Designing a minibinder against a SAICAR synthetase/ADE2 N-terminal domain-containing protein from Ignavibacterium

Target sequence: MLETILHSQPIDEKYIQVEYTDTVTIDKKKIKVKEIGEKTCELSHFFFEYATGFQIPTAYVKKDDKTILKFVNHKPFPFYVKILNRADKRIAKIFGLKENTELKLPVFEFHYGEGKDTLISESHLISFDLCNQEDMKIILRISSKVNAVLKSFFERRNEILSQLSCTFGKFEEKIYLSGDFSPFGLKVYPREENKKWVDPERMSTPAEIKKYTDFLFNIVSPK

Starting minibinder: MRFSKKKKKKVKKDFRNDIKFFSKDELESMKKIYEAEPAFGIVRQYLELQIEVIEELIAELEAAE

The two are predicted to dock like this:
Amino acid sequence: MLETILHSQPIDEKYIQVEYTDTVTIDKKKIKVKEIGEKTCELSHFFFEYATGFQIPTAYVKKDDKTILKFVNHKPFPFYVKILNRADKRIAKIFGLKENTELKLPVFEFHYGEGKDTLISESHLISFDLCNQEDMKIILRISSKVNAVLKSFFERRNEILSQLSCTFGKFEEKIYLSGDFSPFGLKVYPREENKKWVDPERMSTPAEIKKYTDFLFNIVSPK
Amino acid sequence: MRFSKKKKKKVKKDFRNDIKFFSKDELESMKKIYEAEPAFGIVRQYLELQIEVIEELIAELEAAE
Repeated sequence: MLETILHSQPIDEKYIQVEYTDTVTIDKKKIKVKEIGEKTCELSHFFFEYATGFQIPTAYVKKDDKTILKFVNHKPFPFYVKILNRADKRIAKIFGLKENTELKLPVFEFHYGEGKDTLISESHLISFDLCNQEDMKIILRISSKVNAVLKSFFERRNEILSQLSCTFGKFEEKIYLSGDFSPFGLKVYPREENKKWVDPERMSTPAEIKKYTDFLFNIVSPK
Repeated sequence: MRFSKKKKKKVKKDFRNDIKFFSKDELESMKKIYEAEPAFGIVRQYLELQIEVIEELIAELEAAE
């Protein structure tokens, strides 16, 4: 799925613990990035608390340790929602735009499977029983709210939320946002050139991942 | 730094497009959070504009009741 949930362990029938480790999987390769687990946990903790403040239903319950968040024991949906506020390479090519062109309205994409060719339609969700229509409507509504809240958060700090990836789970017949507030789910671009920024669409080395993660961490730190 | 009239209009238009389908209860909850957010400089300027949009949408929903 996404790199931000590397190990989860049930506590009981109602709760799980999600540990954020220093191992990141990129292109099926495991990469060790020093202290990335703690920083990713802090980033996820911050945005889950922020989203909860807007009464967005999240699976997050609380932070249990510097690398561990407690979640309700949700059953994950096997796809994620990718929200684009700016054109990526594929959209730019299809619609004759420059990369990173601001989109009039967010584009919502469904992604399933592994590798590079993951984009699917709403019809695929229904036909292959990945989601029913009522749950799909709820997932899109939550995604829209999360995107609006986070997009404005970054805009106020002179940054651009270009893309947001959202994951979901179901617990006791309710749908909850379960991620992804990691450096892989939050694609943030500076409005002005920044030496401490790495393009999150192209980062692949431990140093690049650490550098981008530090960039995000600086945005959420108190000033 | 102060926003131009054109910048203010764009900020409000973009934010309105993002939240125009929120319910009245959701908008009121968002307003309380934004009003409580400590802010200086450019952050405060954005917050003021965003709160204006929230208030405008709430007023529109109340007028339609």

All structures and binding effects described here were computed, and none were measured.

Design 1 introduced F22→Q into the starting binder, and the predicted loss was large. F22, in the loop after the binder's first helix, had packed against K145 and A148 on a target helix. With glutamine there, the complex could not be modelled reliably. An aromatic ring probably covers the alanine and the lysine's hydrocarbon stem much better than a polar amide can.

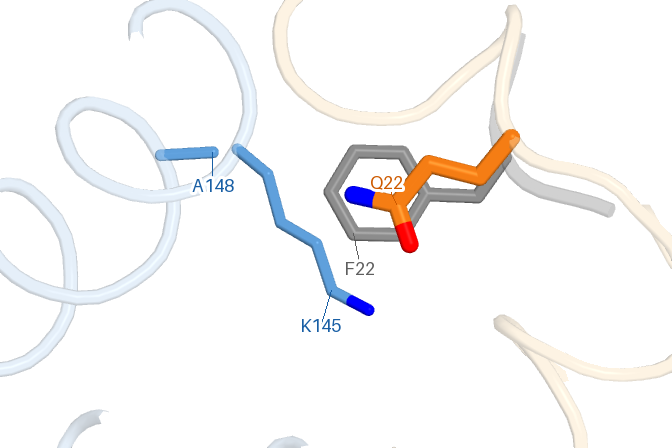
F22→Q beside target K145 and A148, with the old side chain gray, the new one orange and target residues blue. Dashes in these pictures mark polar contacts in a single prediction; some don't hold up in repeat predictions, and the text doesn't count them.

Design 2 made the mutation F15→L in helix 1 and underperformed the starting binder in silico. The phenylalanine had rested on target S152, which the smaller leucine only grazed. Nearby, binder Y34 lost its hydrogen bonds to target S152 and R156, while binder Q50 stopped packing on R156 and bonded to S152. The ring may therefore help keep its neighbors in position.

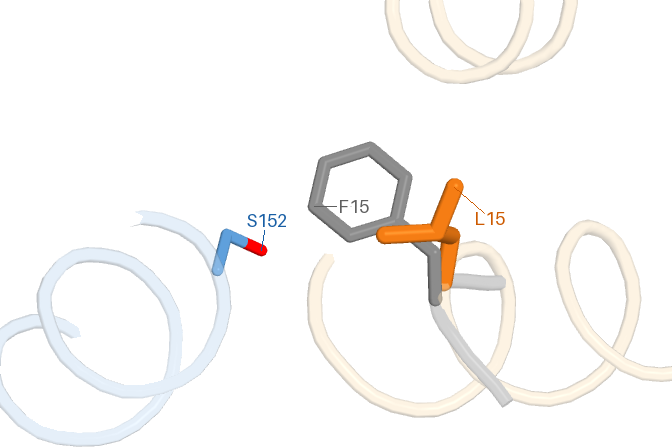
Position 15 with F15→L, next to target S152.

Design 3, carrying V43→Q in helix 3, was expected to enhance affinity greatly and became the incumbent, the design to beat. Both side chains packed against target R156, and the new contact appeared elsewhere, as a hydrogen bond from binder Q50 to target E155. A longer side chain may seat this helix better, though the contacts hardly explain so large a gain.

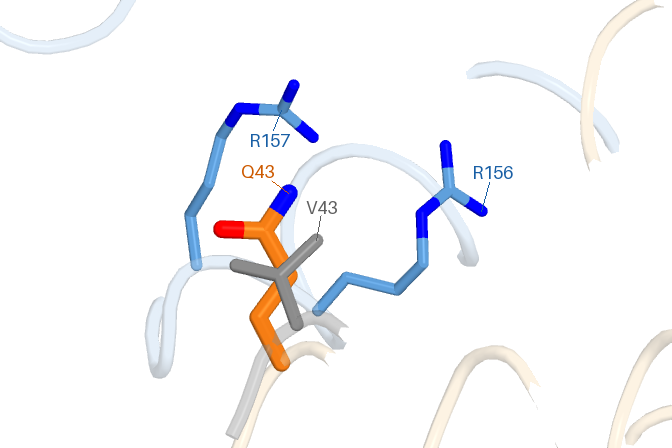
V43→Q shown with target R156 and R157.

Design 4 combined Y46→Q and L47→F in helix 3 and was computed to be highly unfavorable. Y46 had lain against target E155 and R156, whereas glutamine offered just a hydrogen bond to E155. F47 packed on R156 as leucine had. Binder E37 and Q50 gained hydrogen bonds to target Y50 and S152, respectively, but binder F15 left S152 and Y34 lost its bond to R156. Either the missing tyrosine surface or crowding by the new ring could be responsible.

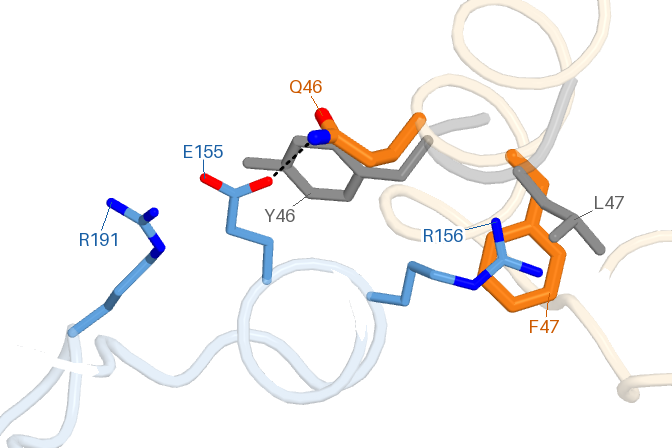
Y46→Q and L47→F alongside target E155, R156 and R191.

In design 5, Q50→L was predicted to diminish binding sharply. This helix 3 glutamine had hydrogen-bonded to target E155 and R156 and packed on the arginine. Leucine cannot make such side-chain bonds, and it merely brushed S152 and R156. Binder F15, F22 and N29's predecessor S29 also lost their respective contacts with target S152, A148 and Q55, suggesting that a polar anchor here steadies much of the interface.

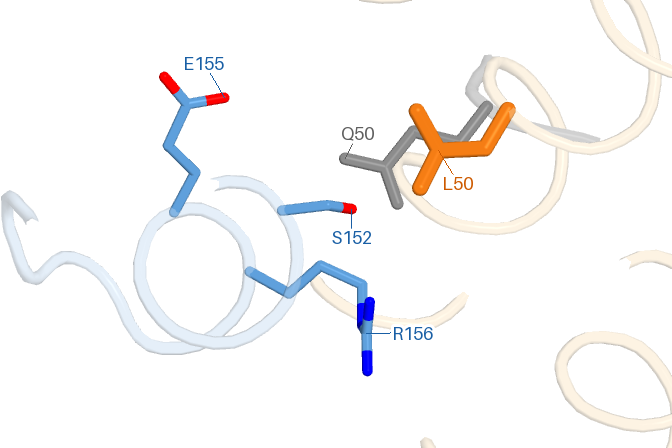
Q50→L near target S152, E155 and R156.

Design 6 paired I33→Y in helix 2 with L47→Y in helix 3 and badly underperformed the incumbent in silico. I33 had fitted against target G53 and F54, and L47 against R156. No dependable binding arrangement emerged for the variant. The tyrosines may be too bulky for these sites, although their separate effects are unknown.

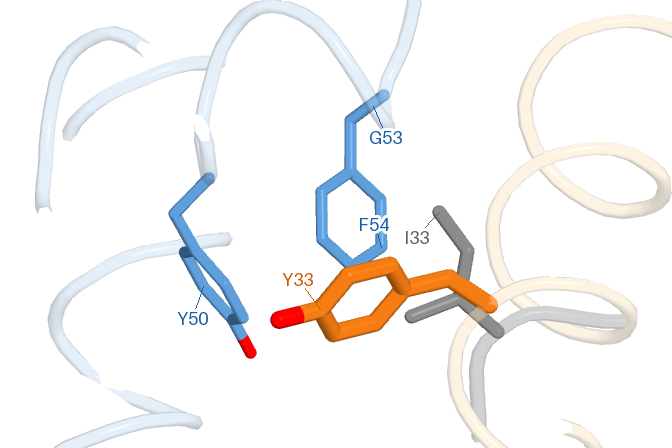
I33→Y with target Y50, G53 and F54.

With I33→H and Q43→E, design 7 gave a large predicted loss. On paper the contacts looked reasonable: histidine retained the packing on target G53 and F54 and reached target Y50, while glutamate stayed against R156 and added a salt bridge to R157. However, binder Q50 no longer bonded to target E155. Partly burying a polar ring or a charge may have cost more than the new contacts returned.

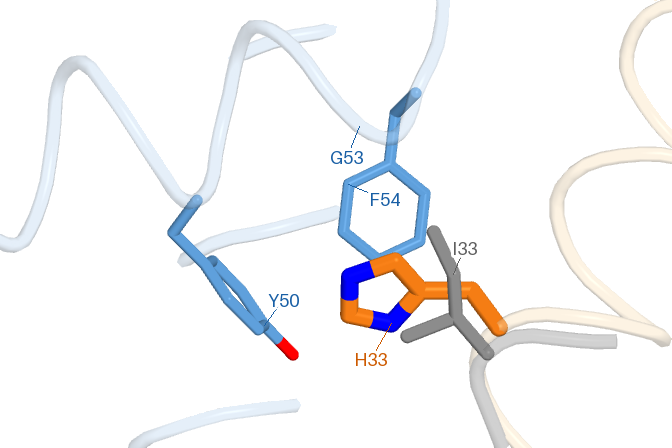
I33→H beside target Y50, G53 and F54.

Design 8 changed helix 1 through F15→R and N17→F, a combination expected to reduce affinity substantially. Arginine still lay against target S152 and formed a salt bridge with E155, and F17 packed on target L105, which asparagine had scarcely reached. Yet binder E26 lost its packing on target K145, and binder Q50 bonded to S152 as Y34 lost its bonds to S152 and R156. The similar rearrangement with F15→L points toward position 15, without clearing position 17.

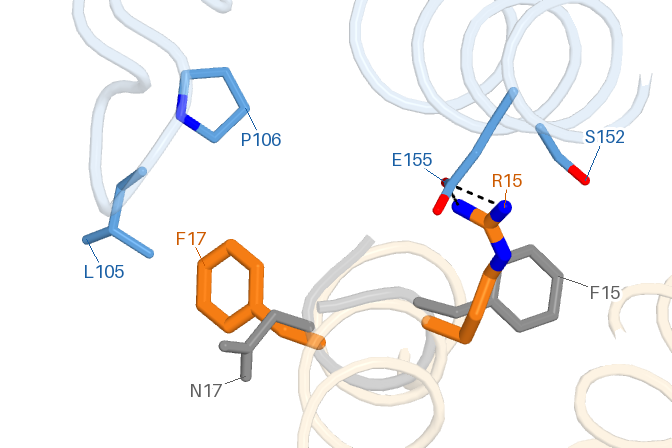
F15→R and N17→F among target L105, P106, S152 and E155.

Design 9 brought in M1→K and S29→N, was computed to be favorable, and replaced the incumbent with both mutations carried forward. Neither residue at the binder's N-terminus had a lasting contact with the target. In helix 2, serine had hydrogen-bonded to target Q55, while asparagine bonded to the backbone of G53. A backbone partner is usually less mobile than a side chain, which makes N29 the likelier contributor, but it was never tested alone.

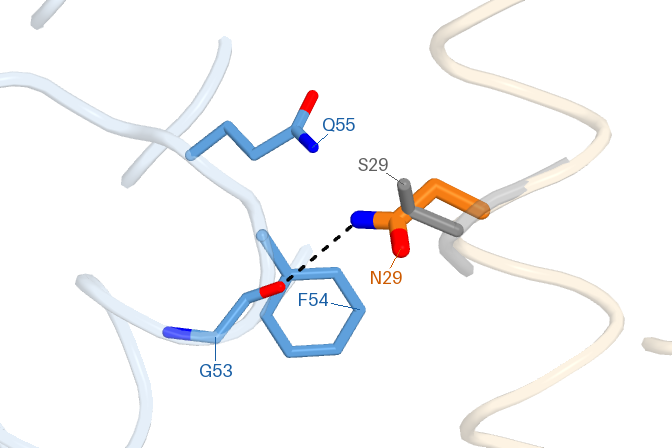
S29→N next to target G53, F54 and Q55.

For design 10, the mutations were F15→M and E37→S, and the result was a large predicted loss. F15 had covered target S152, and E37, in the loop after helix 2, had packed on R156 and formed salt bridges with R156 and R157. The variant's position on the target was too uncertain to interpret. Serine lacks glutamate's reach and charge, and methionine lacks the ring, so either change could have hurt.

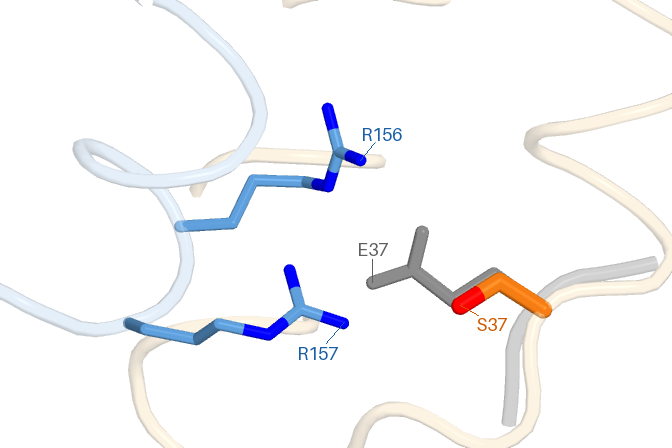
E37→S near target R156 and R157, with the variant superimposed on the earlier design's pose.

Design 11 tested M30→E in helix 2, which was predicted to diminish binding markedly. Glutamate packed against target F54 as methionine had, but it put a charge against a hydrophobic ring, where shedding water is probably costly. Binder Y34 also lost its hydrogen bond to target R156, E37 lost its packing there, and binder Q50 picked up a bond to target S152.

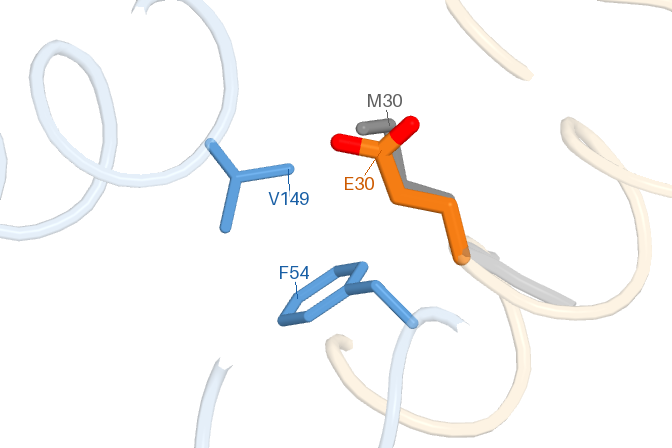
M30→E with target F54 and V149.

Design 12 joined S23→T with Q50→H and outperformed the incumbent in silico, so both mutations were kept. Loop residue 23 only skimmed target R141 before and after. Where glutamine had bonded to target E155 and R156, histidine both hydrogen-bonded to and packed against S152 and E155. Binder Y46 gained a bond to target R191, though E37 lost its packing on R156. Histidine plausibly supplies the polarity that leucine lacked along with a flat packing surface, but a contribution from T23 cannot be excluded.

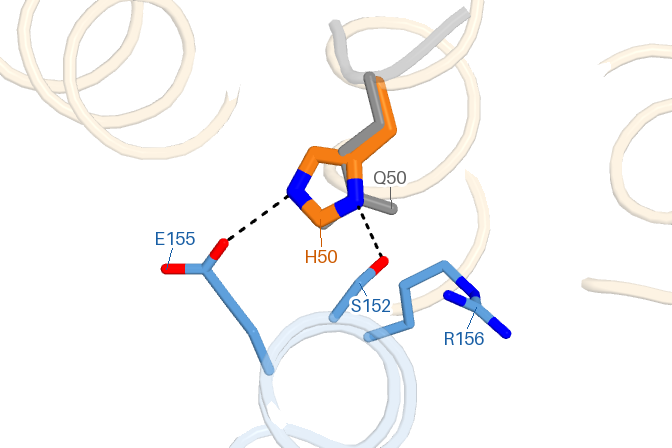
Q50→H facing target S152, E155 and R156.

The mutation in design 13, E26→L, was computed to be strongly unfavorable. This helix 2 glutamate had made salt bridges with target R141 and K145 and packed along the lysine. With leucine, no credible pose was found. The likely reason is that this basic patch needs an acidic partner, for which hydrophobic surface is no substitute.

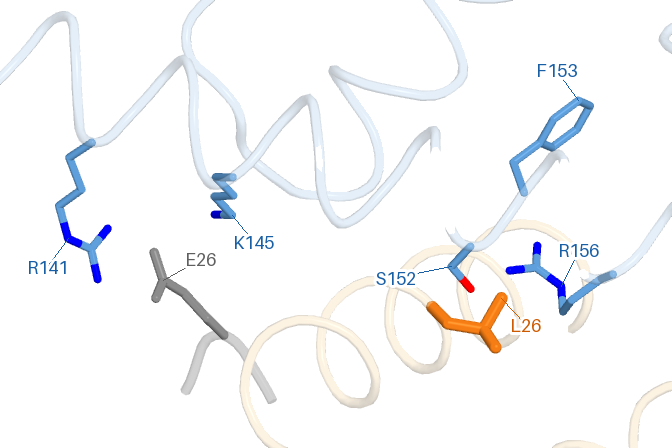
E26→L with target R141, K145, S152, F153 and R156, the variant overlaid on the earlier design's pose.

Design 14 tried Q43→W and left predicted binding essentially unchanged, so glutamine stayed. Tryptophan kept the packing on target R156 and extended it to R157. The position evidently has room for a large ring, but the extra surface brought no clear benefit. Since tryptophan matched glutamine, the earlier gain over valine may owe more to reach than to the amide itself.

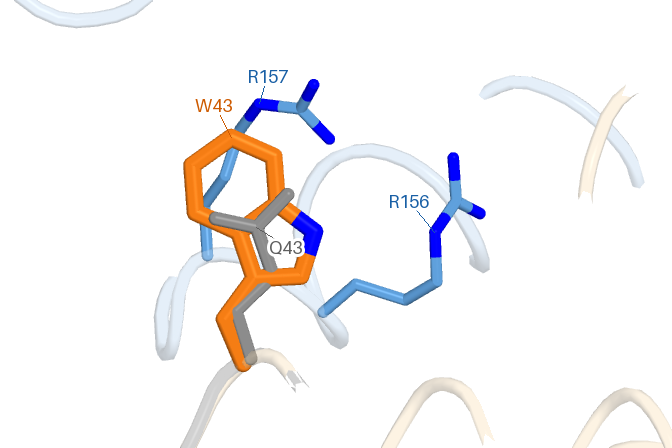
Q43→W beside target R156 and R157.

Design 15 carried F21→Q and E26→Y and was expected to reduce affinity severely. F21, in the loop after helix 1, had packed against target R141, S144 and K145, with a backbone hydrogen bond to R141. Glutamine made no persistent contact. Tyrosine gave up E26's salt bridges to R141 and K145 and lay against A148 and K151, with the binder in a different pose. Removing both the ring and the charge probably released this end of the interface.

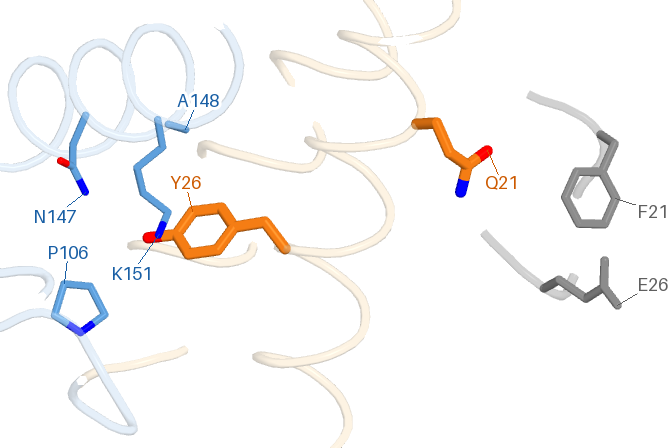
E26→Y and F21→Q with target P106, N147, A148 and K151, the old binder superimposed on the new pose.

The best overall was design 12, carrying M1→K, S23→T, S29→N, V43→Q and Q50→H. It had a confidently modelled interface and a large predicted gain over the starting binder.

Final sequence: KRFSKKKKKKVKKDFRNDIKFFTKDELENMKKIYEAEPAFGIQRQYLELHIEVIEELIAELEAAE

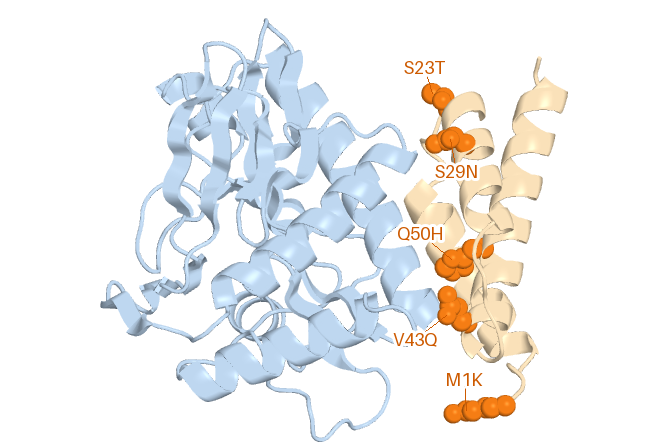
The whole final complex, with the target pale blue, the binder pale orange and side chains that differ from the start as orange spheres.

For this target, the predictions favor a binder that covers the helical stretch from R141 to R157 with aromatic rings and well-placed acids. On the binder, that means phenylalanine at 22 against target K145 and A148, phenylalanine at 15 against S152, and glutamate at 26 facing R141 and K145. Single mutations support each of these, while the case for binder F21, E37, Y46 and L47 rests on contacts and paired mutations. At target F54, the models prefer nonpolar partners such as binder M30 and, less certainly, I33, with N29 bonding to the adjacent G53 backbone.

Around target S152, E155 and R156, the predictions favor a hydrogen-bonding residue at binder position 50, such as histidine or glutamine, and glutamine or tryptophan over valine at 43. Binder Y34 was never mutated, but its bond to R156 vanished in several designs that fared worse, so it looks worth protecting. The changes to avoid are removing the rings at 15 or 22, putting leucine at 26 or 50, placing a negative charge at 30, and enlarging 33 and 47 together. An added salt bridge was not enough to yield a predicted gain in designs that also disturbed existing contacts.